# Reading a Nanobody Interface on a Rhizobial Transposase

The target is a transposase from the Rhizobium/Agrobacterium group, or possibly one domain of it. Its site combines helical surfaces, around Trp9 and Arg13 and from Tyr42 to Ala58, with the stretch from Phe60 to Gln66.

Target sequence: MLNADIESWALARAHHIVLNEGLNLAKAAQDLDRKRSRSLVYELRKVITAAIVEAHAASFDPDGVQR

The binder is a nanobody, with three variable loops, CDR1 to CDR3, on a supporting framework.

Starting binder sequence: QVQLQESGGGLVQAGGSLRLSCAASGSFDRIVLMGWYRQAPGKEREFVAGIAGEDFIKYADSVKGRFTISRDNAKNTVYLQMNSLKPEDTAVYYCAVLTISFGGPDDPGVEVRYYWGQGTQVTVSS

Here is the predicted structure of the unmutated complex.
Amino acid sequence: MLNADIESWALARAHHIVLNEGLNLAKAAQDLDRKRSRSLVYELRKVITAAIVEAHAASFDPDGVQR
Amino acid sequence: QVQLQESGGGLVQAGGSLRLSCAASGSFDRIVLMGWYRQAPGKEREFVAGIAGEDFIKYADSVKGRFTISRDNAKNTVYLQMNSLKPEDTAVYYCAVLTISFGGPDDPGVEVRYYWGQGTQVTVSS
């Protein structure tokens, strides 16, 4: 039950990342826009990192995340 | 440094309503989780409701249909609307916020930290 909810969320989150940040980077690379490509690599890294942390925290178990 | 400002607790009769608020301020790039936990005397802290990311919402079974969590991203504030309160809801309620901060384009570092509010007492009398 919980896994089915998180799986649907994870797919939707990943799809959005690919269709937005991923395609933006691909477009910048195709245009040979080196400065924009570097910026978009950084943005993509941030959004993927945030999504992984969100998925890990979605159990809402504070003992699983240590200070 | 992140500071949490909790409000909205108090004493209420069974069947009544309260709304808790928790505003996060300070230094972070992004909030990845906001939620509410509670602890009654002699019991372990338990999850009440939470939001992960933008829209992944979860409730404890004991509060489903009675409590509603929401957030205001512009104010970095999470709310808990508590309706149809019962004496068993009596507890100290804690806001929890999980933040992420990035080191920068040339720095692969990332910081993920939990912050906890000081707690606000909710007392439901019959």

Numbering is sequential along each chain, not by an antibody scheme. Every structure and binding effect here is computed, not measured. Each variant is compared with the parent sequence, the best design so far, and mutations are always in the binder.

## 1. Position 56

What does tyrosine in place of Phe56 do in CDR2?

Result: Predicted binding is about the same. Either ring lies against the target's Ile6, Trp9, Ala58 and Phe60. Tyrosine also reaches Asp5, to no evident advantage, so phenylalanine stays.

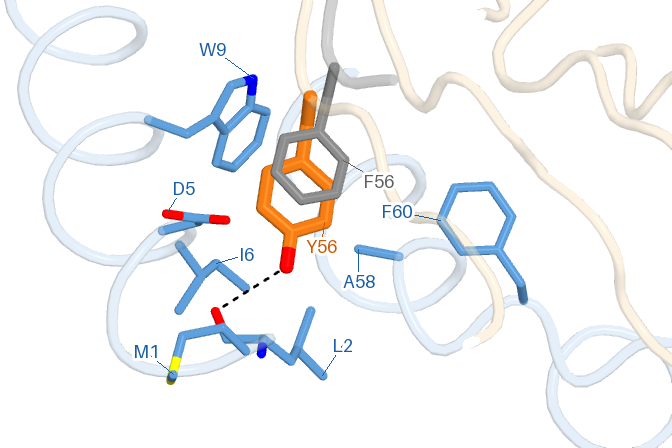
Tyrosine in place of Phe56 near target Ile6, Trp9 and Phe60, with the old side chain gray, the new one orange and the target's residues blue. Each close-up shows one of several predicted models, with close polar atoms joined by dashes; the discussion ignores those that don't recur across predictions.

## 2. Positions 30, 50 and 53

What follows from tryptophan in place of Arg30 in CDR1, with asparagine in place of Gly50 and tyrosine in place of Gly53 in CDR2?

Result: Predicted binding is much weaker, and the variant cannot be placed reliably. Arg30 sits near the target's like-charged Arg13, so removing it could ease repulsion. But the glycines graze target Phe60 and Glu54, and added bulk there may outweigh any relief.

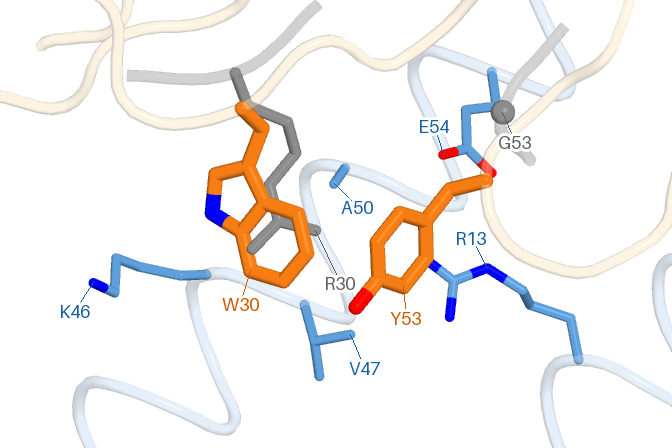
Tryptophan in place of Arg30 and tyrosine in place of Gly53, with target Arg13, Ala50 and Glu54.

## 3. Positions 30, 53 and 105

How does the binder fare with histidine in place of Arg30, lysine in place of Gly53 and, in CDR3, leucine in place of Pro105?

Result: The prediction is for weaker binding, with no dependable pose. Lysine could pair with target Glu54, but it also brings positive charge toward Arg13. Replacing the proline, which rests on target Tyr42, may loosen CDR3.

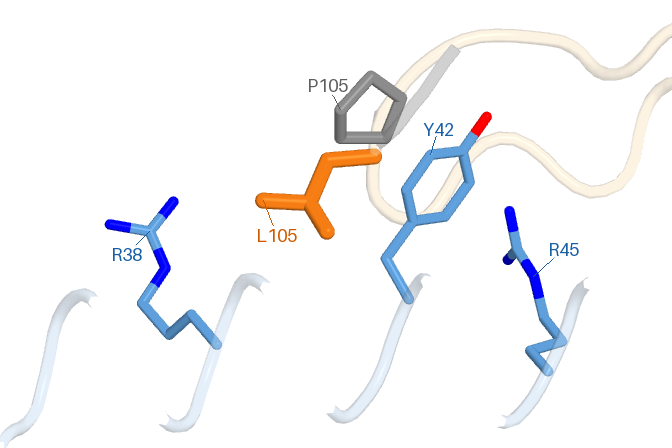
Leucine in place of Pro105, with target Arg38, Tyr42 and Arg45.

## 4. Position 53

What about histidine in place of Gly53, alone?

Result: Predicted binding weakens. The ring only brushes the target's Trp9, Arg13 and Glu54, while the binder's Ala52 trades target Ala58 for Glu54. Histidine seems to nudge the loop without settling against anything.

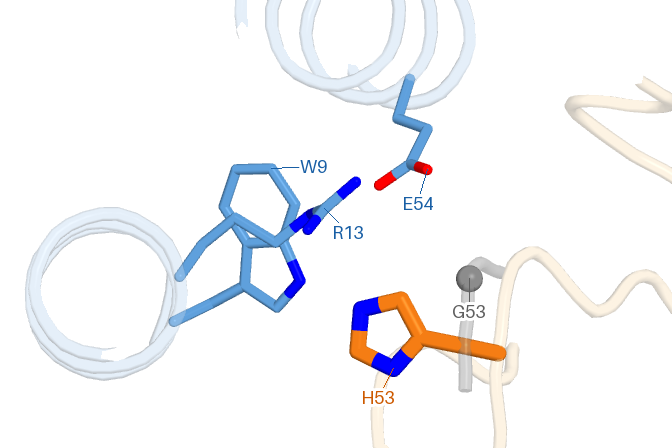
Histidine in place of Gly53, with target Trp9, Arg13 and Glu54.

## 5. Positions 33 and 50

What happens with phenylalanine in place of Leu33, in CDR1, and tryptophan in place of Gly50?

Result: Binding is predicted to be weaker, and the arrangement of the complex is uncertain. In the parent sequence, Leu33 lies against target Ala57 and Phe60, and Gly50 just reaches Phe60. Larger rings may overfill this space.

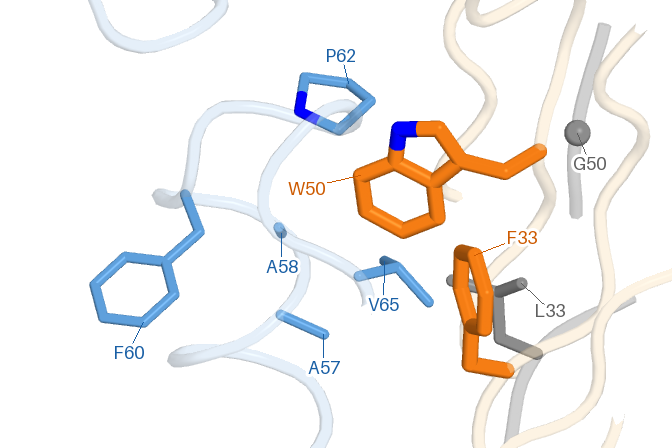
Phenylalanine in place of Leu33 and tryptophan in place of Gly50, with target Ala57, Phe60 and Pro62.

## 6. Positions 58 and 110

How do tyrosine in place of Lys58, in CDR2, and asparagine in place of Val110, in CDR3, change things?

Result: Predicted binding falls sharply, and no trustworthy pose emerges. Lys58 lies on target Phe60, probably through the hydrocarbon part of its flexible side chain, which a rigid ring may not imitate. Val110 hardly reaches target Thr49, but its share in the loss is unknown.

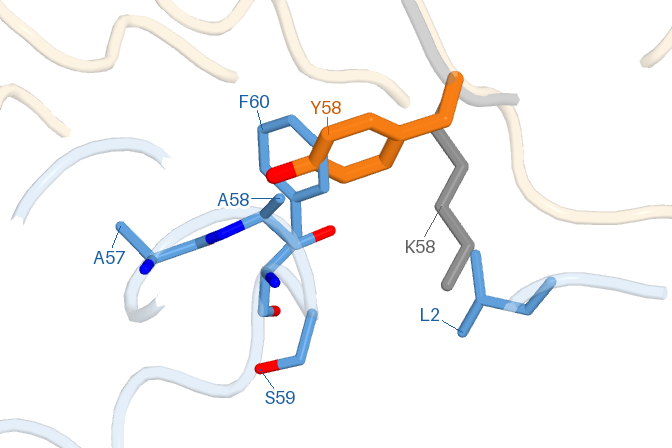
Tyrosine in place of Lys58, overlaid on the parent sequence's pose, with target Ala58, Ser59 and Phe60.

## 7. Positions 102, 112 and 114

Within CDR3, what comes of tyrosine in place of Phe102, leucine in place of Val112 and leucine in place of Tyr114?

Result: There is little change in predicted binding. Tyr102 keeps the packing on target Lys46 and Thr49 and adds a hydrogen bond to the Lys46 backbone. Leu112 still covers target Val53, and position 114 moves from Val65 to Pro62 and Gln66. These exchanges appear tolerated together, but are not kept.

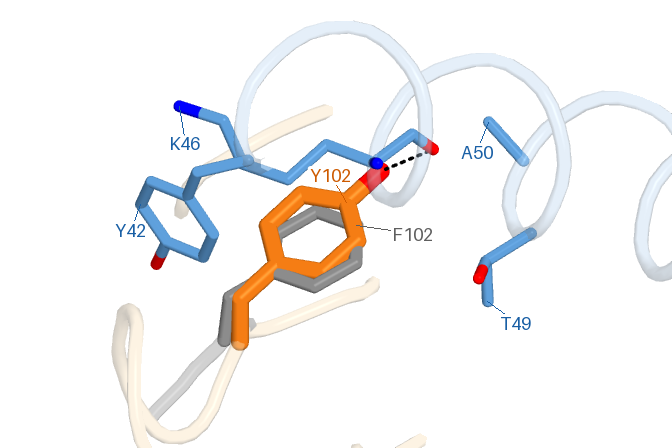
Tyrosine in place of Phe102, with target Lys46 and Thr49.

## 8. Positions 53 and 98

What is the effect of proline in place of Gly53 and, in CDR3, valine in place of Leu98?

Result: The variant has weaker predicted binding. Pro53 meets target Glu54 and makes a backbone hydrogen bond to Trp9, while the binder's own Glu54 gains target Arg13 and His16. However, the shorter Val98 loses target Val65, and Ala52 loses target Ala58. The lost nonpolar packing may matter more than the gains.

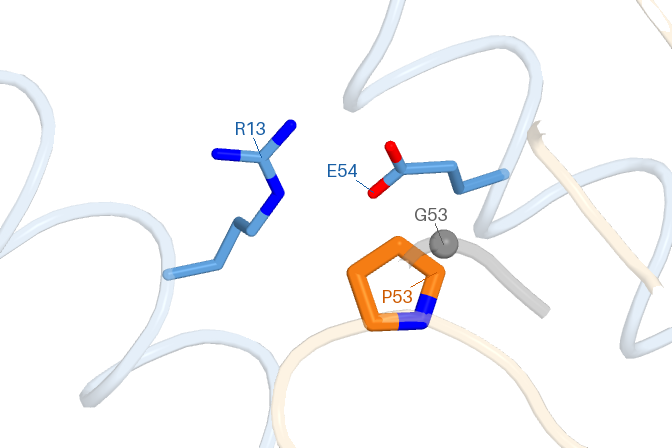
Proline in place of Gly53, with target Arg13 and Glu54.

## 9. Position 59

Does phenylalanine in place of Tyr59, in CDR2, matter?

Result: Predicted binding is essentially unchanged. Neither ring touches the target consistently, so removing the hydroxyl costs no contact. Tyrosine stays.

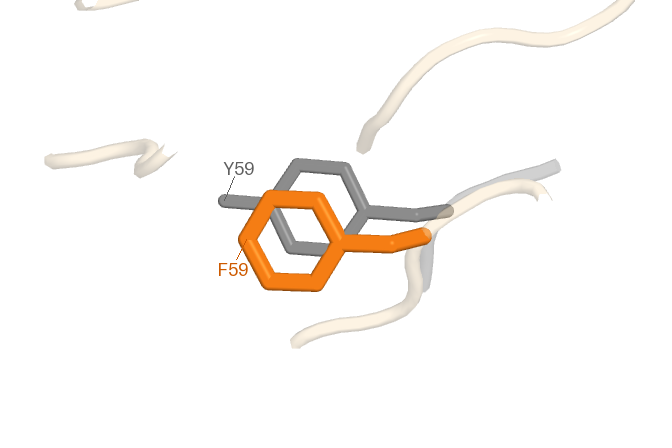
Phenylalanine in place of Tyr59, with no target residue near enough to draw.

## 10. Positions 52 and 58

What does CDR2 make of tyrosine in place of Ala52 and tyrosine in place of Lys58?

Result: Much weaker binding is predicted, without a convincing pose. Both original residues lie against target Phe60, and Ala52 also meets Ala58. Crowding is plausible, although Tyr58 also appears in variant 6, so Tyr52 cannot be singled out.

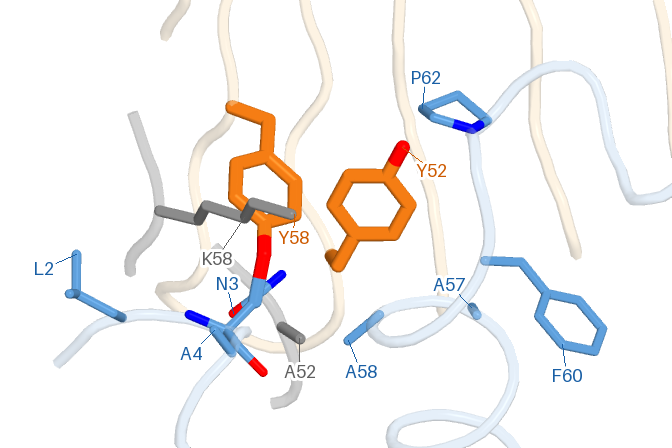
Tyrosine in place of both Ala52 and Lys58, with target Ala57, Ala58 and Phe60.

## 11. Position 52

What about glycine in place of Ala52?

Result: Predicted binding is weaker. Without the methyl group, position 52 leaves target Ala58 and Phe60, and the binder shifts. Its Leu33 and framework Tyr37 lose their packing and hydrogen bond to Phe60, respectively, and new contacts with target Val53 and Glu54 do not compensate. This small side chain appears to help seat the whole binder.

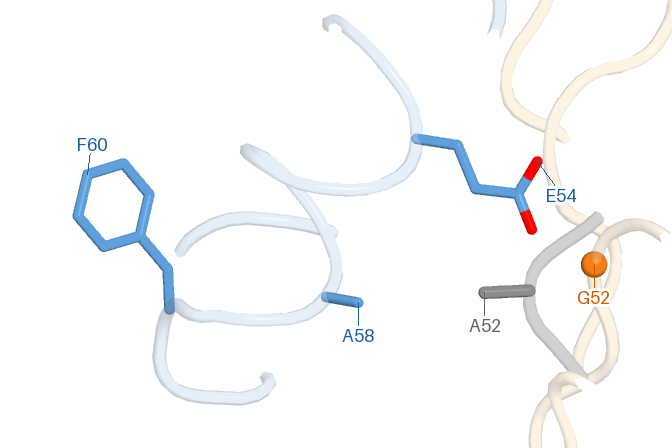
Glycine in place of Ala52, with target Glu54, Ala58 and Phe60.

## 12. Positions 33 and 102

Where do phenylalanine in place of Leu33 and isoleucine in place of Phe102 lead?

Result: Predicted binding is far weaker, and the binder's placement is unresolved. As in variant 5, Phe33 may crowd target Phe60. Branched isoleucine may also cover target Lys46 and Thr49 less well than a flat ring.

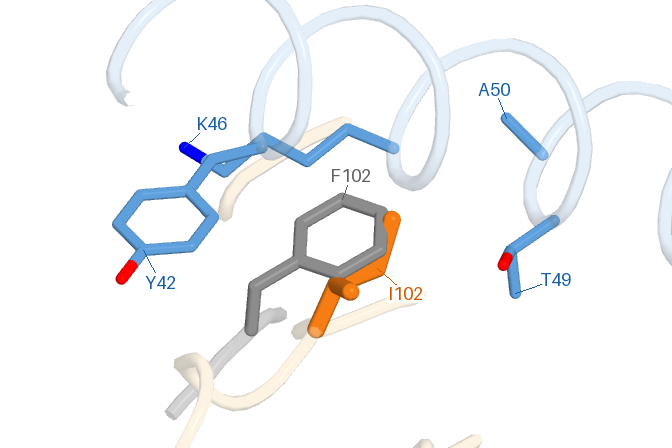
Isoleucine in place of Phe102, with target Lys46 and Thr49.

## 13. Positions 52 and 53

What happens with valine in place of Ala52 and histidine in place of Gly53?

Result: Predicted binding is stronger, and this variant becomes the parent sequence. Val52 holds target Ala58 and Phe60 while reaching Glu54. His53 now packs against target Arg13 and Glu54 and hydrogen bonds to the latter, and the binder's Ile57 picks up target Leu2.

Histidine alone is unfavorable in variant 4, so valine makes the difference, perhaps by bracing the loop so that the ring can engage. Valine without histidine is untested.

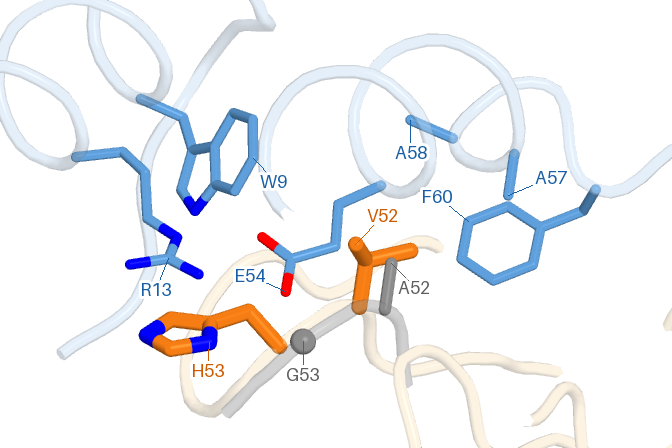
Valine in place of Ala52 and histidine in place of Gly53, with target Arg13, Glu54, Ala58 and Phe60.

## 14. Positions 33, 50 and 102

How do tyrosine in place of Leu33, isoleucine in place of Gly50 and aspartate in place of Phe102 perform?

Result: Binding is predicted to be much weaker, with no reliable model of the complex. Aspartate might attract target Lys46, but it gives up the ring's packing surface. The other mutations again add bulk beside target Phe60, and any of the three could be responsible.

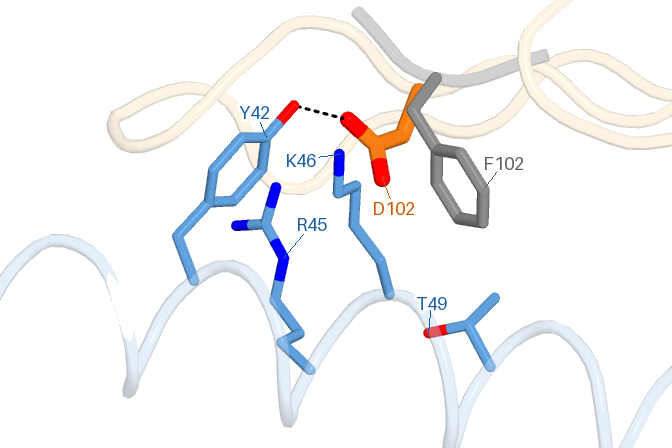
Aspartate in place of Phe102, with target Arg45, Lys46 and Thr49.

## 15. Position 32

What does alanine in place of Val32 do in CDR1?

Result: Predicted binding strengthens, and Ala32 joins the parent sequence. Valine presses on target Glu54, whereas alanine only skims Val53 and Glu54. The binder's Ile100 gains contact with target Ala50. Less nonpolar bulk beside the charged glutamate may let the surrounding residues settle closer.

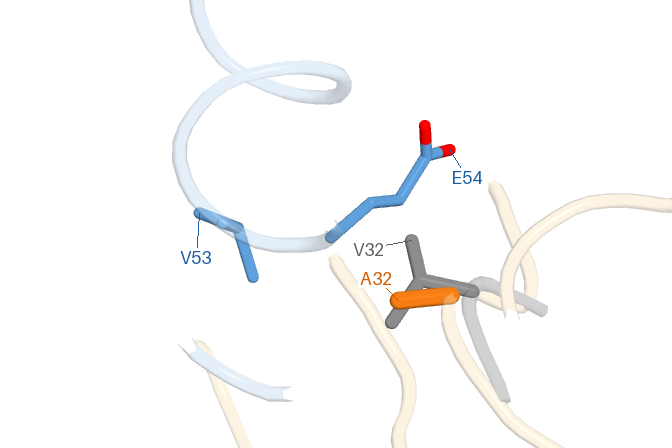
Alanine in place of Val32, with target Val53 and Glu54.

## 16. Positions 56, 104 and 114

What follows from tyrosine in place of Phe56 together with, in CDR3, methionine in place of Gly104 and serine in place of Tyr114?

Result: Stronger binding is predicted, and all three mutations are carried forward. Ser114 gives up target Val65 but keeps Pro62 and hydrogen bonds to Asp63 and Gln66. The binder's framework Trp116 also bonds to Asp63. Tyr56 keeps the old ring's partners, while Met104 loses glycine's backbone hydrogen bonds to target Tyr42 and Arg45.

The new polar network is a plausible source of the gain, but no variant isolates serine.

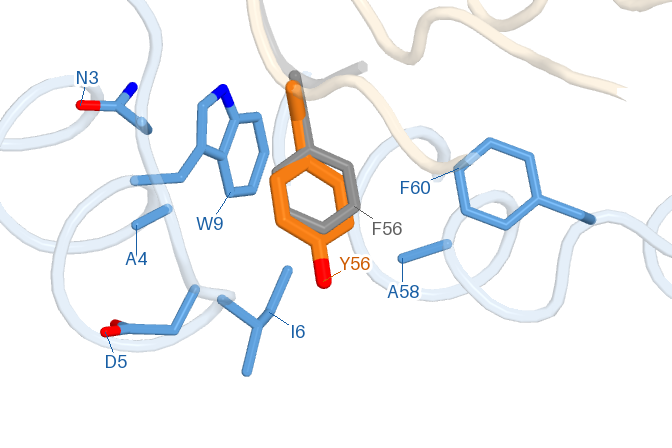
Tyrosine in place of Phe56, with target Asp5, Ile6, Trp9 and Phe60.

## 17. Positions 58, 103 and 114

What is the effect of leucine in place of Lys58 with, in CDR3, tryptophan in place of Gly103 and arginine in place of Ser114?

Result: Predicted binding becomes much weaker. Leu58 leaves target Phe60 for Ala58, and Trp103 loses the backbone hydrogen bond to Tyr42. Arg114 rests on target Gly64 instead of pairing with Asp63, and serine's hydrogen bonds vanish. The binder's Leu33 and Tyr37 also release Phe60, so the damage appears widespread.

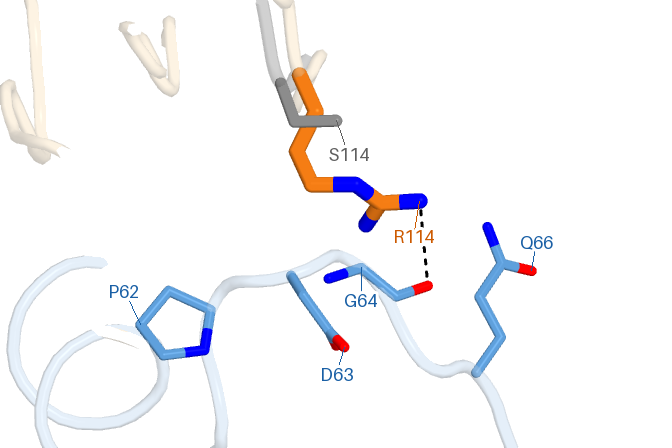
Arginine in place of Ser114, with target Pro62, Asp63, Gly64 and Gln66.

## 18. Positions 100 and 114

In CDR3, what comes of valine in place of Ile100 and lysine in place of Ser114?

Result: Predicted binding is weaker. The shorter Val100 keeps target Val53 but loses Ala50. Lys114 bonds to the target backbone at Asp61, Pro62 and Gly64, but the links to Asp63 and Gln66 disappear, including Trp116's bond to Asp63. A nearby acid does not guarantee a salt bridge.

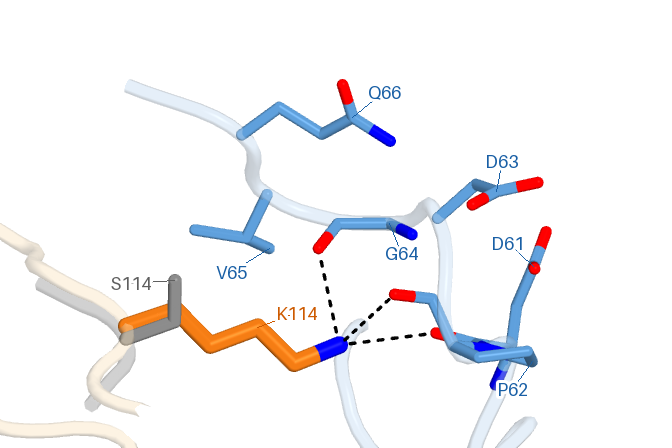
Lysine in place of Ser114, with the target stretch from Asp61 to Gln66.

## 19. Positions 98 and 112

How does CDR3 respond to histidine in place of Leu98 and threonine in place of Val112?

Result: Far weaker binding is predicted. Thr112 still meets target Val53, but His98 abandons leucine's packing on Pro62 and Val65. The binder's Leu33 and Ser114 lose Pro62 too. As with variant 8, this suggests that leucine's nonpolar reach matters, though threonine's added polarity may contribute.

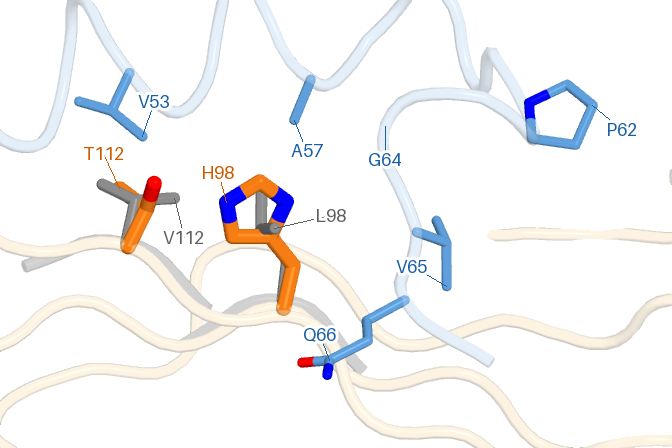
Histidine in place of Leu98 and threonine in place of Val112, with target Val53, Pro62 and Val65.

## What this target wants from a binder

The best design is variant 16, carrying Ala32, Val52, His53, Tyr56, Met104 and Ser114. Its predicted binding is much stronger than the starting design's, though confidence in the modelled interface is only moderate.

Final binder sequence: QVQLQESGGGLVQAGGSLRLSCAASGSFDRIALMGWYRQAPGKEREFVAGIVHEDYIKYADSVKGRFTISRDNAKNTVYLQMNSLKPEDTAVYYCAVLTISFGMPDDPGVEVRSYWGQGTQVTVSS

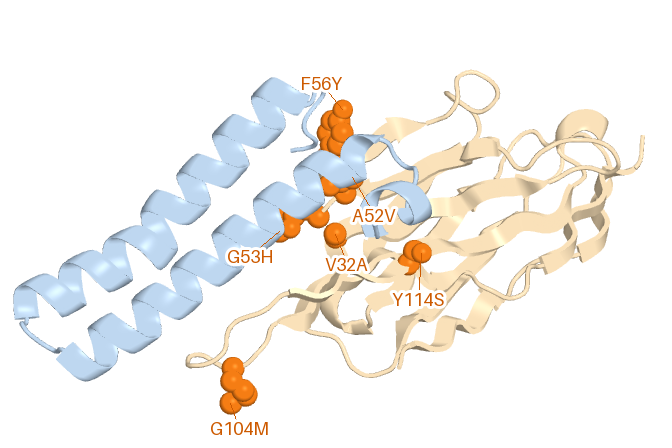
The final complex, with the target pale blue, the binder pale orange and side chains that differ from the start as orange spheres.

The predictions favor a snug fit around target Phe60, supplied by the binder's Leu33, Phe47, Val52 and Lys58, with Tyr37 bonding to its backbone. Position 56 takes either phenylalanine or tyrosine against target Ile6 and Trp9. His53 suits target Arg13 and Glu54 when accompanied by Val52, and alanine is preferred to valine at 32.

In CDR3, they favor nonpolar Leu98 against target Pro62 and Val65, Ile100 against Ala50 and Val53, and an aromatic ring at 102 against Lys46 and Thr49. Small, polar Ser114 works alongside Trp116 near target Asp63 and Gln66.

The predictions argue against glycine at 52, rings at 33 or 58, larger residues at 50, shorter or polar ones at 98, and long basic ones at 114. Apart from glycine at 52, these cautions rest on combined mutations, so they are leads to test one at a time.